Interviewer: The target is the translationally-controlled tumor protein homolog from Aspergillus: MIIYKDIISGDEVLADTYNLQTVDNVFYQCDCKKYLKSTNEDFELEGANPSAEDGGDEGGEGEKVMVHDIEDQFRLVWLKPEEGLKPSKEAFKGHLKTYMKKVLEALTKKGAPAETIDEFKKAAPGAVKKVLANYDNYDVLMGQSMDGDAMHVLIDFREDGVTPYATLWKHGLEEMKV

The starting minibinder is: SKAEEEFEILLYKERARSLLEKIMRLMKQMGMATDEEAREAMKELEKMLAKYDREQAKELVAGLMGTHKAVMARKAQ

This is the structural model for those sequences.
């Protein structure tokens, strides 16, 4: 099993247990699954109302949230637009300029093969244009550390309207065999 | 199964909410809607979703996807 870590933040953000596709020589993409998750997850709440034991649907804490499997597994942080957390398109463009520079610096510093660096340099400009053109359609997530200079994970939906898929920058990821 | 169909209904309803929120946010950015109009649109959506079955929710999602694409295209001009 391979875990993928953000080369800037060190956050774990992906694994090869997701059926990864390489897109435009610069992205990994994979379908996600959504499911309902209880907000009072792994712990029985001591001092909770006894009626809350049966499913957490009572006592005003029975709220369940719909989450993406990748989001839950890697504790990604959704930048909710209704909370004002999703960057504007202009802010995201500025982030990408900084991000591209930092990825290139990280690849160079770790001695990545010249072919890998050339692949990134060649493919990245067109890919940035595509991402910006589609930006308003994305849900935007960050790694657990919320490092503003690190990768933003982009969620869109397939043509069926309900199958989400994630897009990540291939060259911003480092493999960790586990 | 019945449980899978019920979950699918929830998926389509959640997707519809997300799409309308995206549409209204874009329209506000373009000066084509106010905050009050966005809140009212979300209230009307909730009334519709309360009555909708799976096929109605699915059709609504398809329509909202088309509207969202149209609004994105207009903003890009």

Designer: Every structure and outcome we discuss is computed, not measured.

Interviewer: The first variant changes the binder's Y to L at position 12 and L to E at position 26. What happens?

Designer: Both sit in helix 1, where Y12 rests against the target's V162 and L26 against its D136. Predicted affinity falls sharply, and no reliable binding arrangement emerges. Leucine may not fill the ring's place, and glutamate may repel D136, but either substitution could be responsible.

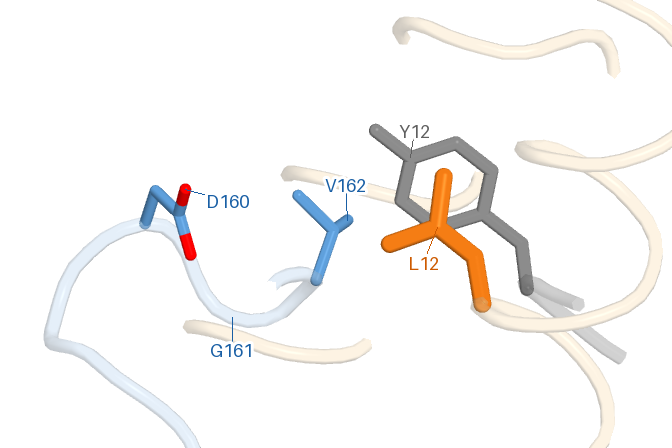
Y to L at position 12, with the old side chain in gray, the new one in orange and target residues D160, G161 and V162 in blue. These views use one predicted model apiece and draw its polar contacts as dashes; a bond that most other predictions lack is treated as absent in the text.

Interviewer: What about K to R at position 69?

Designer: This helix 3 lysine has no lasting contact with the target. The variant ranks about level with the parent sequence, which stays in place. Arginine only grazes the target's E159, probably too lightly to matter.

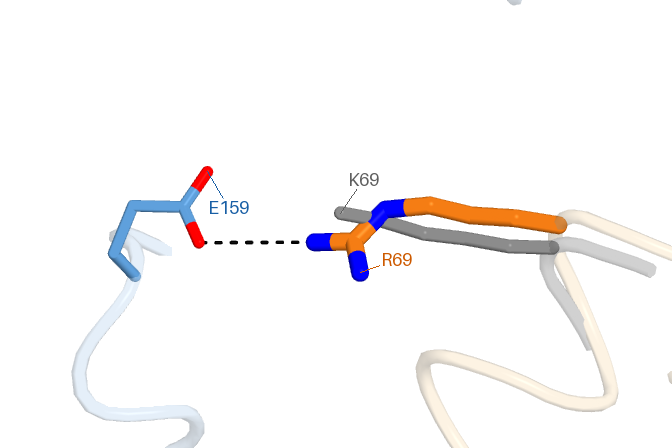
K to R at position 69, with target residue E159.

Interviewer: And R to V at position 15?

Designer: From helix 1, R15 lies against the target's F157 and G161 and hydrogen-bonds to the G161 backbone. The substitution is predicted to diminish binding greatly, leaving the binder's placement uncertain. A short valine side chain cannot make that bond, so arginine's reach and polar tip both seem important.

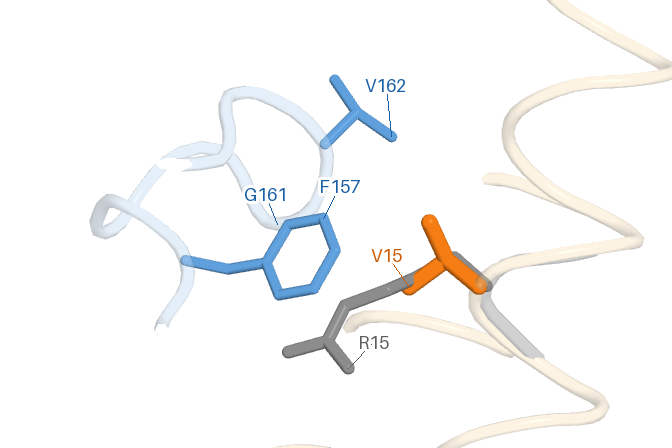
R to V at position 15, overlaid on the parent's pose, with target residues F157, G161 and V162.

Interviewer: How does E to D at position 14 fare?

Designer: E14, in helix 1, touches the target's M66. Predicted affinity rises, and this variant becomes the parent sequence. Aspartate keeps that contact and adds a salt bridge to the target's K34, suggesting that the shorter side chain positions the same charge better. Elsewhere, the binder's V61 now meets the target's G161.

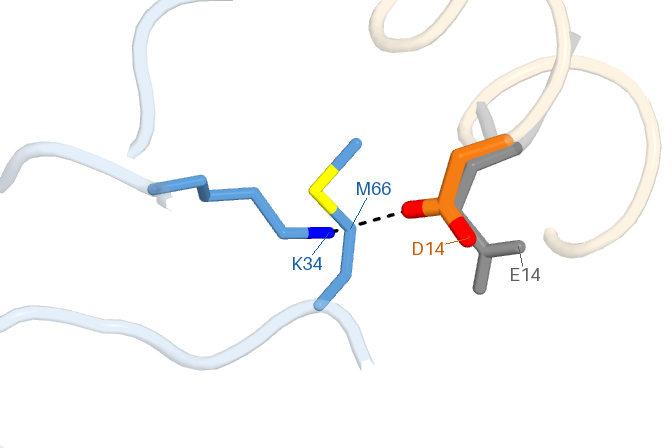
E to D at position 14, with target residues K34 and M66.

Interviewer: What comes of S to Q at position 18 with K to R at position 69?

Designer: Neither S18 in helix 1 nor K69 consistently touches the target. Predicted affinity is essentially unchanged, so the pair is not kept. Q18 hydrogen-bonds to the target's D139 and leans on its F157, while R69 finds no steady partner. New contacts do not guarantee a higher rank.

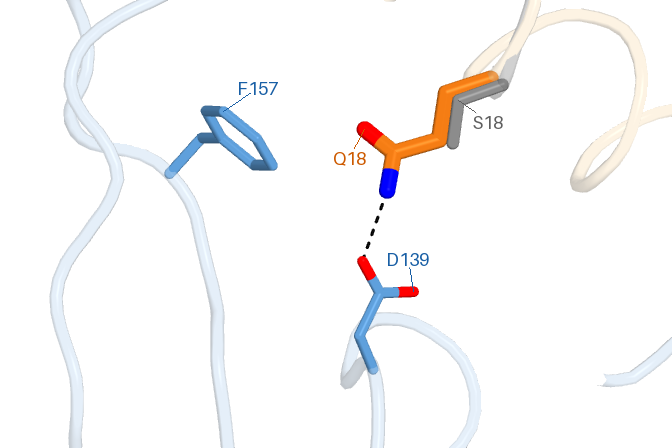
S to Q at position 18, with target residues D139 and F157.

Interviewer: How about L to W at position 11 with R to F at position 15?

Designer: In the parent sequence, L11 of helix 1 contacts the target's M66, and R15 engages its F157 and G161. This variant underperforms badly in silico, with no dependable fit. Phenylalanine, like valine, cannot supply arginine's hydrogen bond, which may explain both results, although the bulky tryptophan could also interfere.

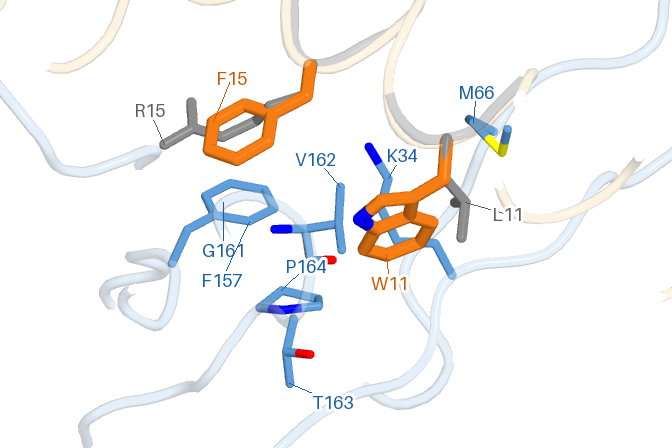
L to W at position 11 and R to F at position 15, overlaid on the parent's pose, with target residues including K34, M66, F157 and G161.

Interviewer: What does S to Q at position 18 do alone?

Designer: Replacing this serine, which lacks a stable target contact, leaves the ranking about the same, and the parent sequence stands. Glutamine again bonds to the target's D139 and touches its F157. Perhaps the cost of immobilizing a flexible side chain and stripping away its water offsets those contacts.

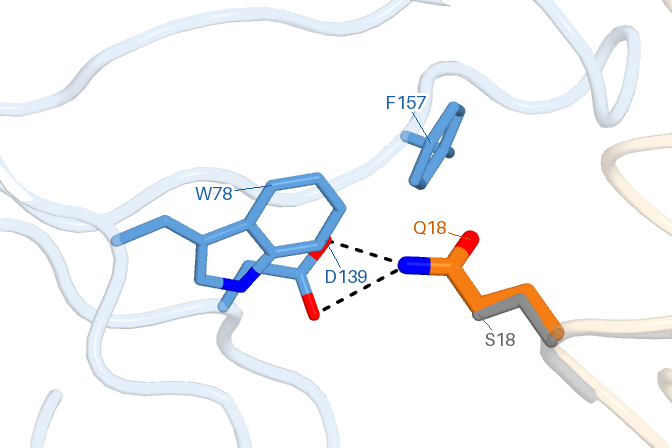
S to Q at position 18, with target residues W78, D139 and F157.

Interviewer: And A to E at position 3?

Designer: A3 lies near the start of helix 1, without a regular target partner. Predicted affinity holds steady, and the substitution is set aside. Glutamate finds no partner either, which likely explains the result.

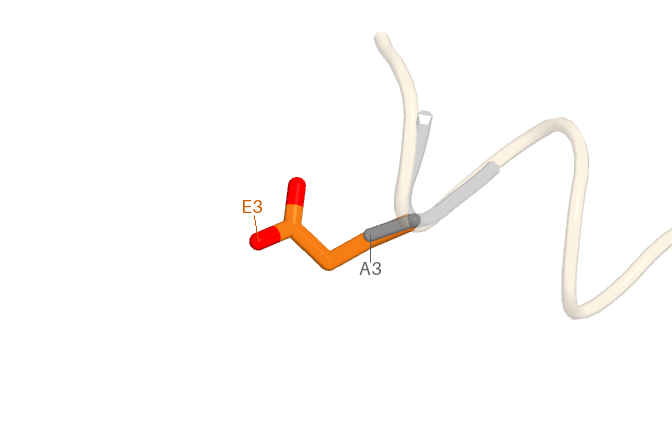
A to E at position 3, with no target residue near enough to show.

Interviewer: What happens with R to E at position 25 and H to Y at position 68?

Designer: R25 in helix 1 rests on the target's P81, while H68 in helix 3 touches and hydrogen-bonds to its N137. The variant ranks far lower, and its position on the target is unresolved. Glutamate may be repelled by the target's E82, or tyrosine may be too large beside N137; the effects cannot be separated.

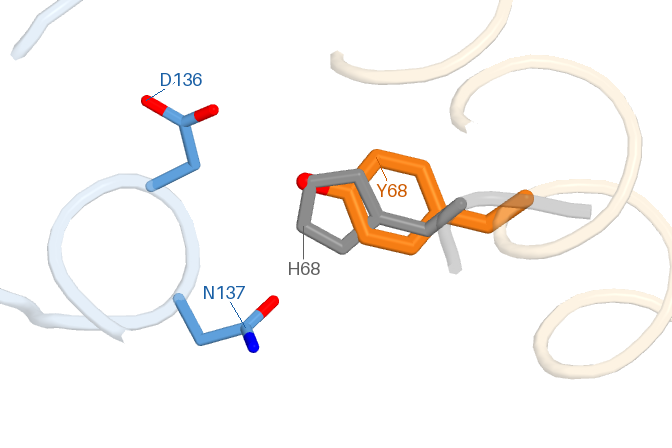
H to Y at position 68, with target residues D136 and N137.

Interviewer: And R to K at position 25 with M to F at position 65?

Designer: R25 meets the target's P81, and M65 in helix 3 lies against its G161. Predicted affinity is much lower, with no convincing complex. A rigid ring may fit poorly where flexible methionine approaches the target's backbone. However, both variants that replace R25 do badly, so losing arginine could matter even when the charge is preserved.

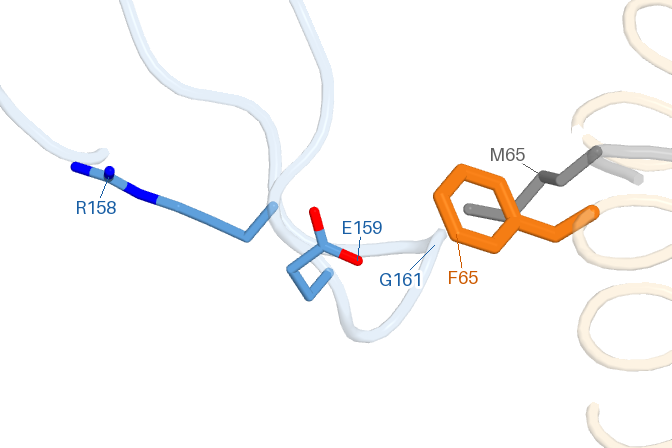
M to F at position 65, with target residues R158, E159 and G161.

Interviewer: What about A to E at position 3 together with S to Q at position 18?

Designer: Neither original residue steadily engages the target. The pair outperforms the parent sequence in silico and is carried forward. Q18 hydrogen-bonds to the target's D139, E3 remains unpartnered, and the binder's R15 gains contact with the target's V162. Each substitution was neutral alone, and the contacts do not clearly explain why they help together.

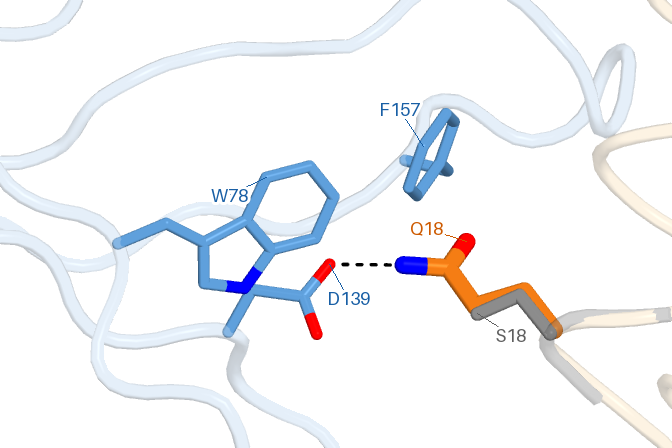
S to Q at position 18, shown with the target's W78, D139 and F157.

Interviewer: How does H to L at position 68 with K to R at position 69 compare?

Designer: In the current parent sequence, H68 touches the target's N137 without a hydrogen bond, and K69 has no persistent contact. The pair is predicted to boost binding, making this the new parent sequence. L68 still touches N137, R69 stays unengaged, and the binder's L11 picks up the target's V162. Leucine may simply fit better, since R69 was neutral earlier, but no variant tests L68 alone.

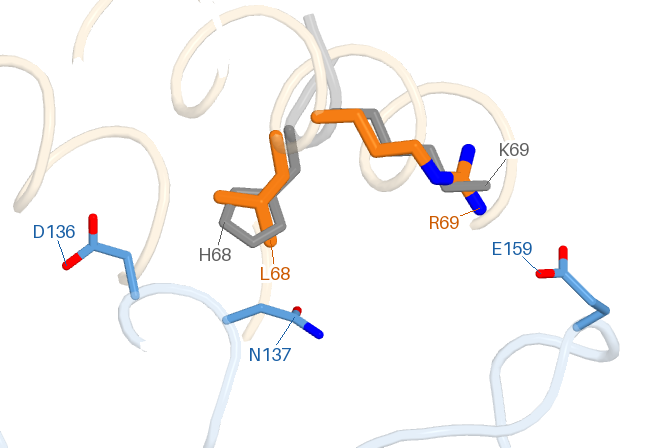
H to L at position 68 and K to R at position 69, with target residues D136, N137 and E159.

Interviewer: What follows from Y to W at position 12 and K to P at position 22?

Designer: Y12 now hydrogen-bonds to the backbone of the target's D160 as well as touching V162. K22, also in helix 1, bonds to the target's N137 backbone and forms a salt bridge with its D139. Predicted affinity falls steeply, and the binder cannot be placed with confidence. Proline lacks lysine's charged tip and probably distorts the helix, while tryptophan lacks tyrosine's hydroxyl. Either or both could be to blame.

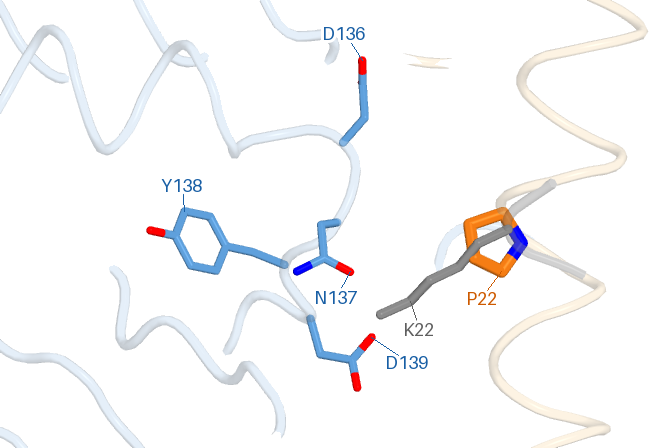
K to P at position 22, overlaid on the parent's pose, with target residues D136, N137, Y138 and D139.

Interviewer: And V to L at position 61?

Designer: V61, in helix 3, sits against the target's G161. The variant ranks lower, so valine stays. Leucine still reaches G161, but the binder's K22 loses its salt bridge to the target's D139, and the binder's M72 loses touch with the target's N134. The longer side chain may nudge the binder away from those partners.

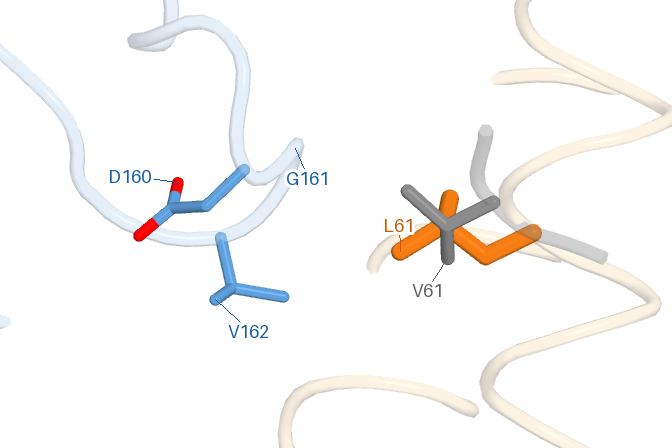
V to L at position 61, with target residues D160, G161 and V162.

Interviewer: What about E to D at position 37 with G to A at position 63?

Designer: E37 in helix 2 and G63 in helix 3 make no sustained target contact. Predicted affinity barely moves, and neither substitution is kept. The replacements also stay off the interface, a likely reason for the tie. The binder's L11 loses contact with the target's V162 at no apparent cost.

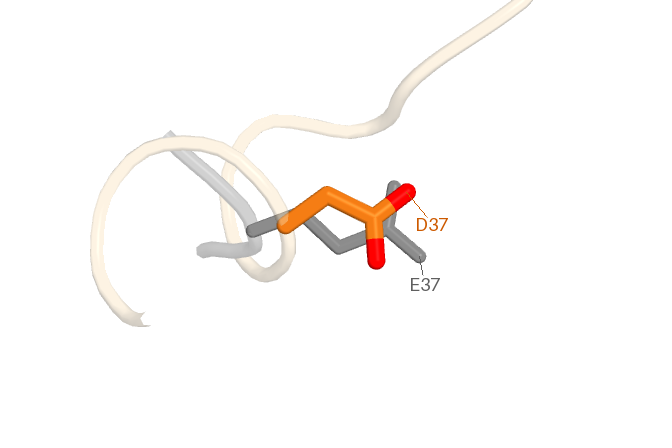
E to D at position 37, with no target residue near enough to show.

Interviewer: Which design ranks highest overall?

Designer: The one carrying E3, D14, Q18, L68 and R69: SKEEEEFEILLYKDRARQLLEKIMRLMKQMGMATDEEAREAMKELEKMLAKYDREQAKELVAGLMGTLRAVMARKAQ

Its predicted affinity is far higher than the starting design's, and its interface is modelled with confidence.

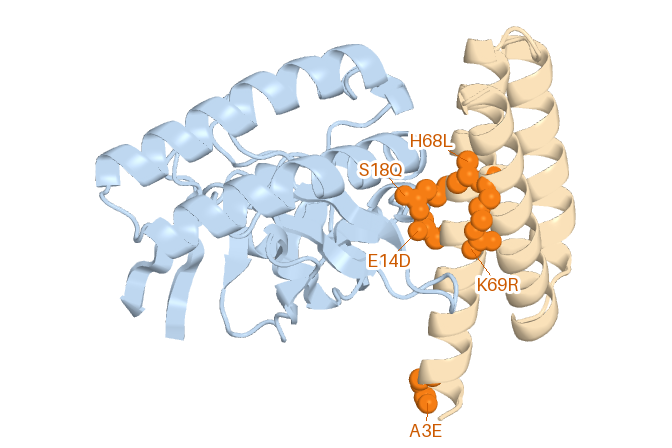
The final complex, with the target in pale blue, the binder in pale orange and side chains that differ from the start as orange spheres.

Interviewer: So what does this target want from a binder?

Designer: The predictions favor an interface carried by helices 1 and 3. On helix 1, hydrophobic F7 and L11 cover the target's strand patch around K34 and M66, and a short acid at position 14 pairs with K34. Tyrosine at 12 and arginine at 15 hydrogen-bond to the target's backbone at D160 and G161, respectively. Glutamine at 18 and lysine at 22 engage its D139, though the glutamine helps only alongside the binder's E3. Arginine at 25 meets the target's P81 and E82.

On helix 3, the favored design sets compact V61 and flexible M65 against the target's G161, nonpolar L68 and M72 against its N137, and positive K75 beside its D136.

The clearest things to avoid are losing arginine at 15 and enlarging valine to leucine at 61. Paired substitutions also argue, less decisively, against replacing Y12 or R25, putting proline at 22 or an acid at 26, and introducing large aromatic side chains at 11, 65 or 68.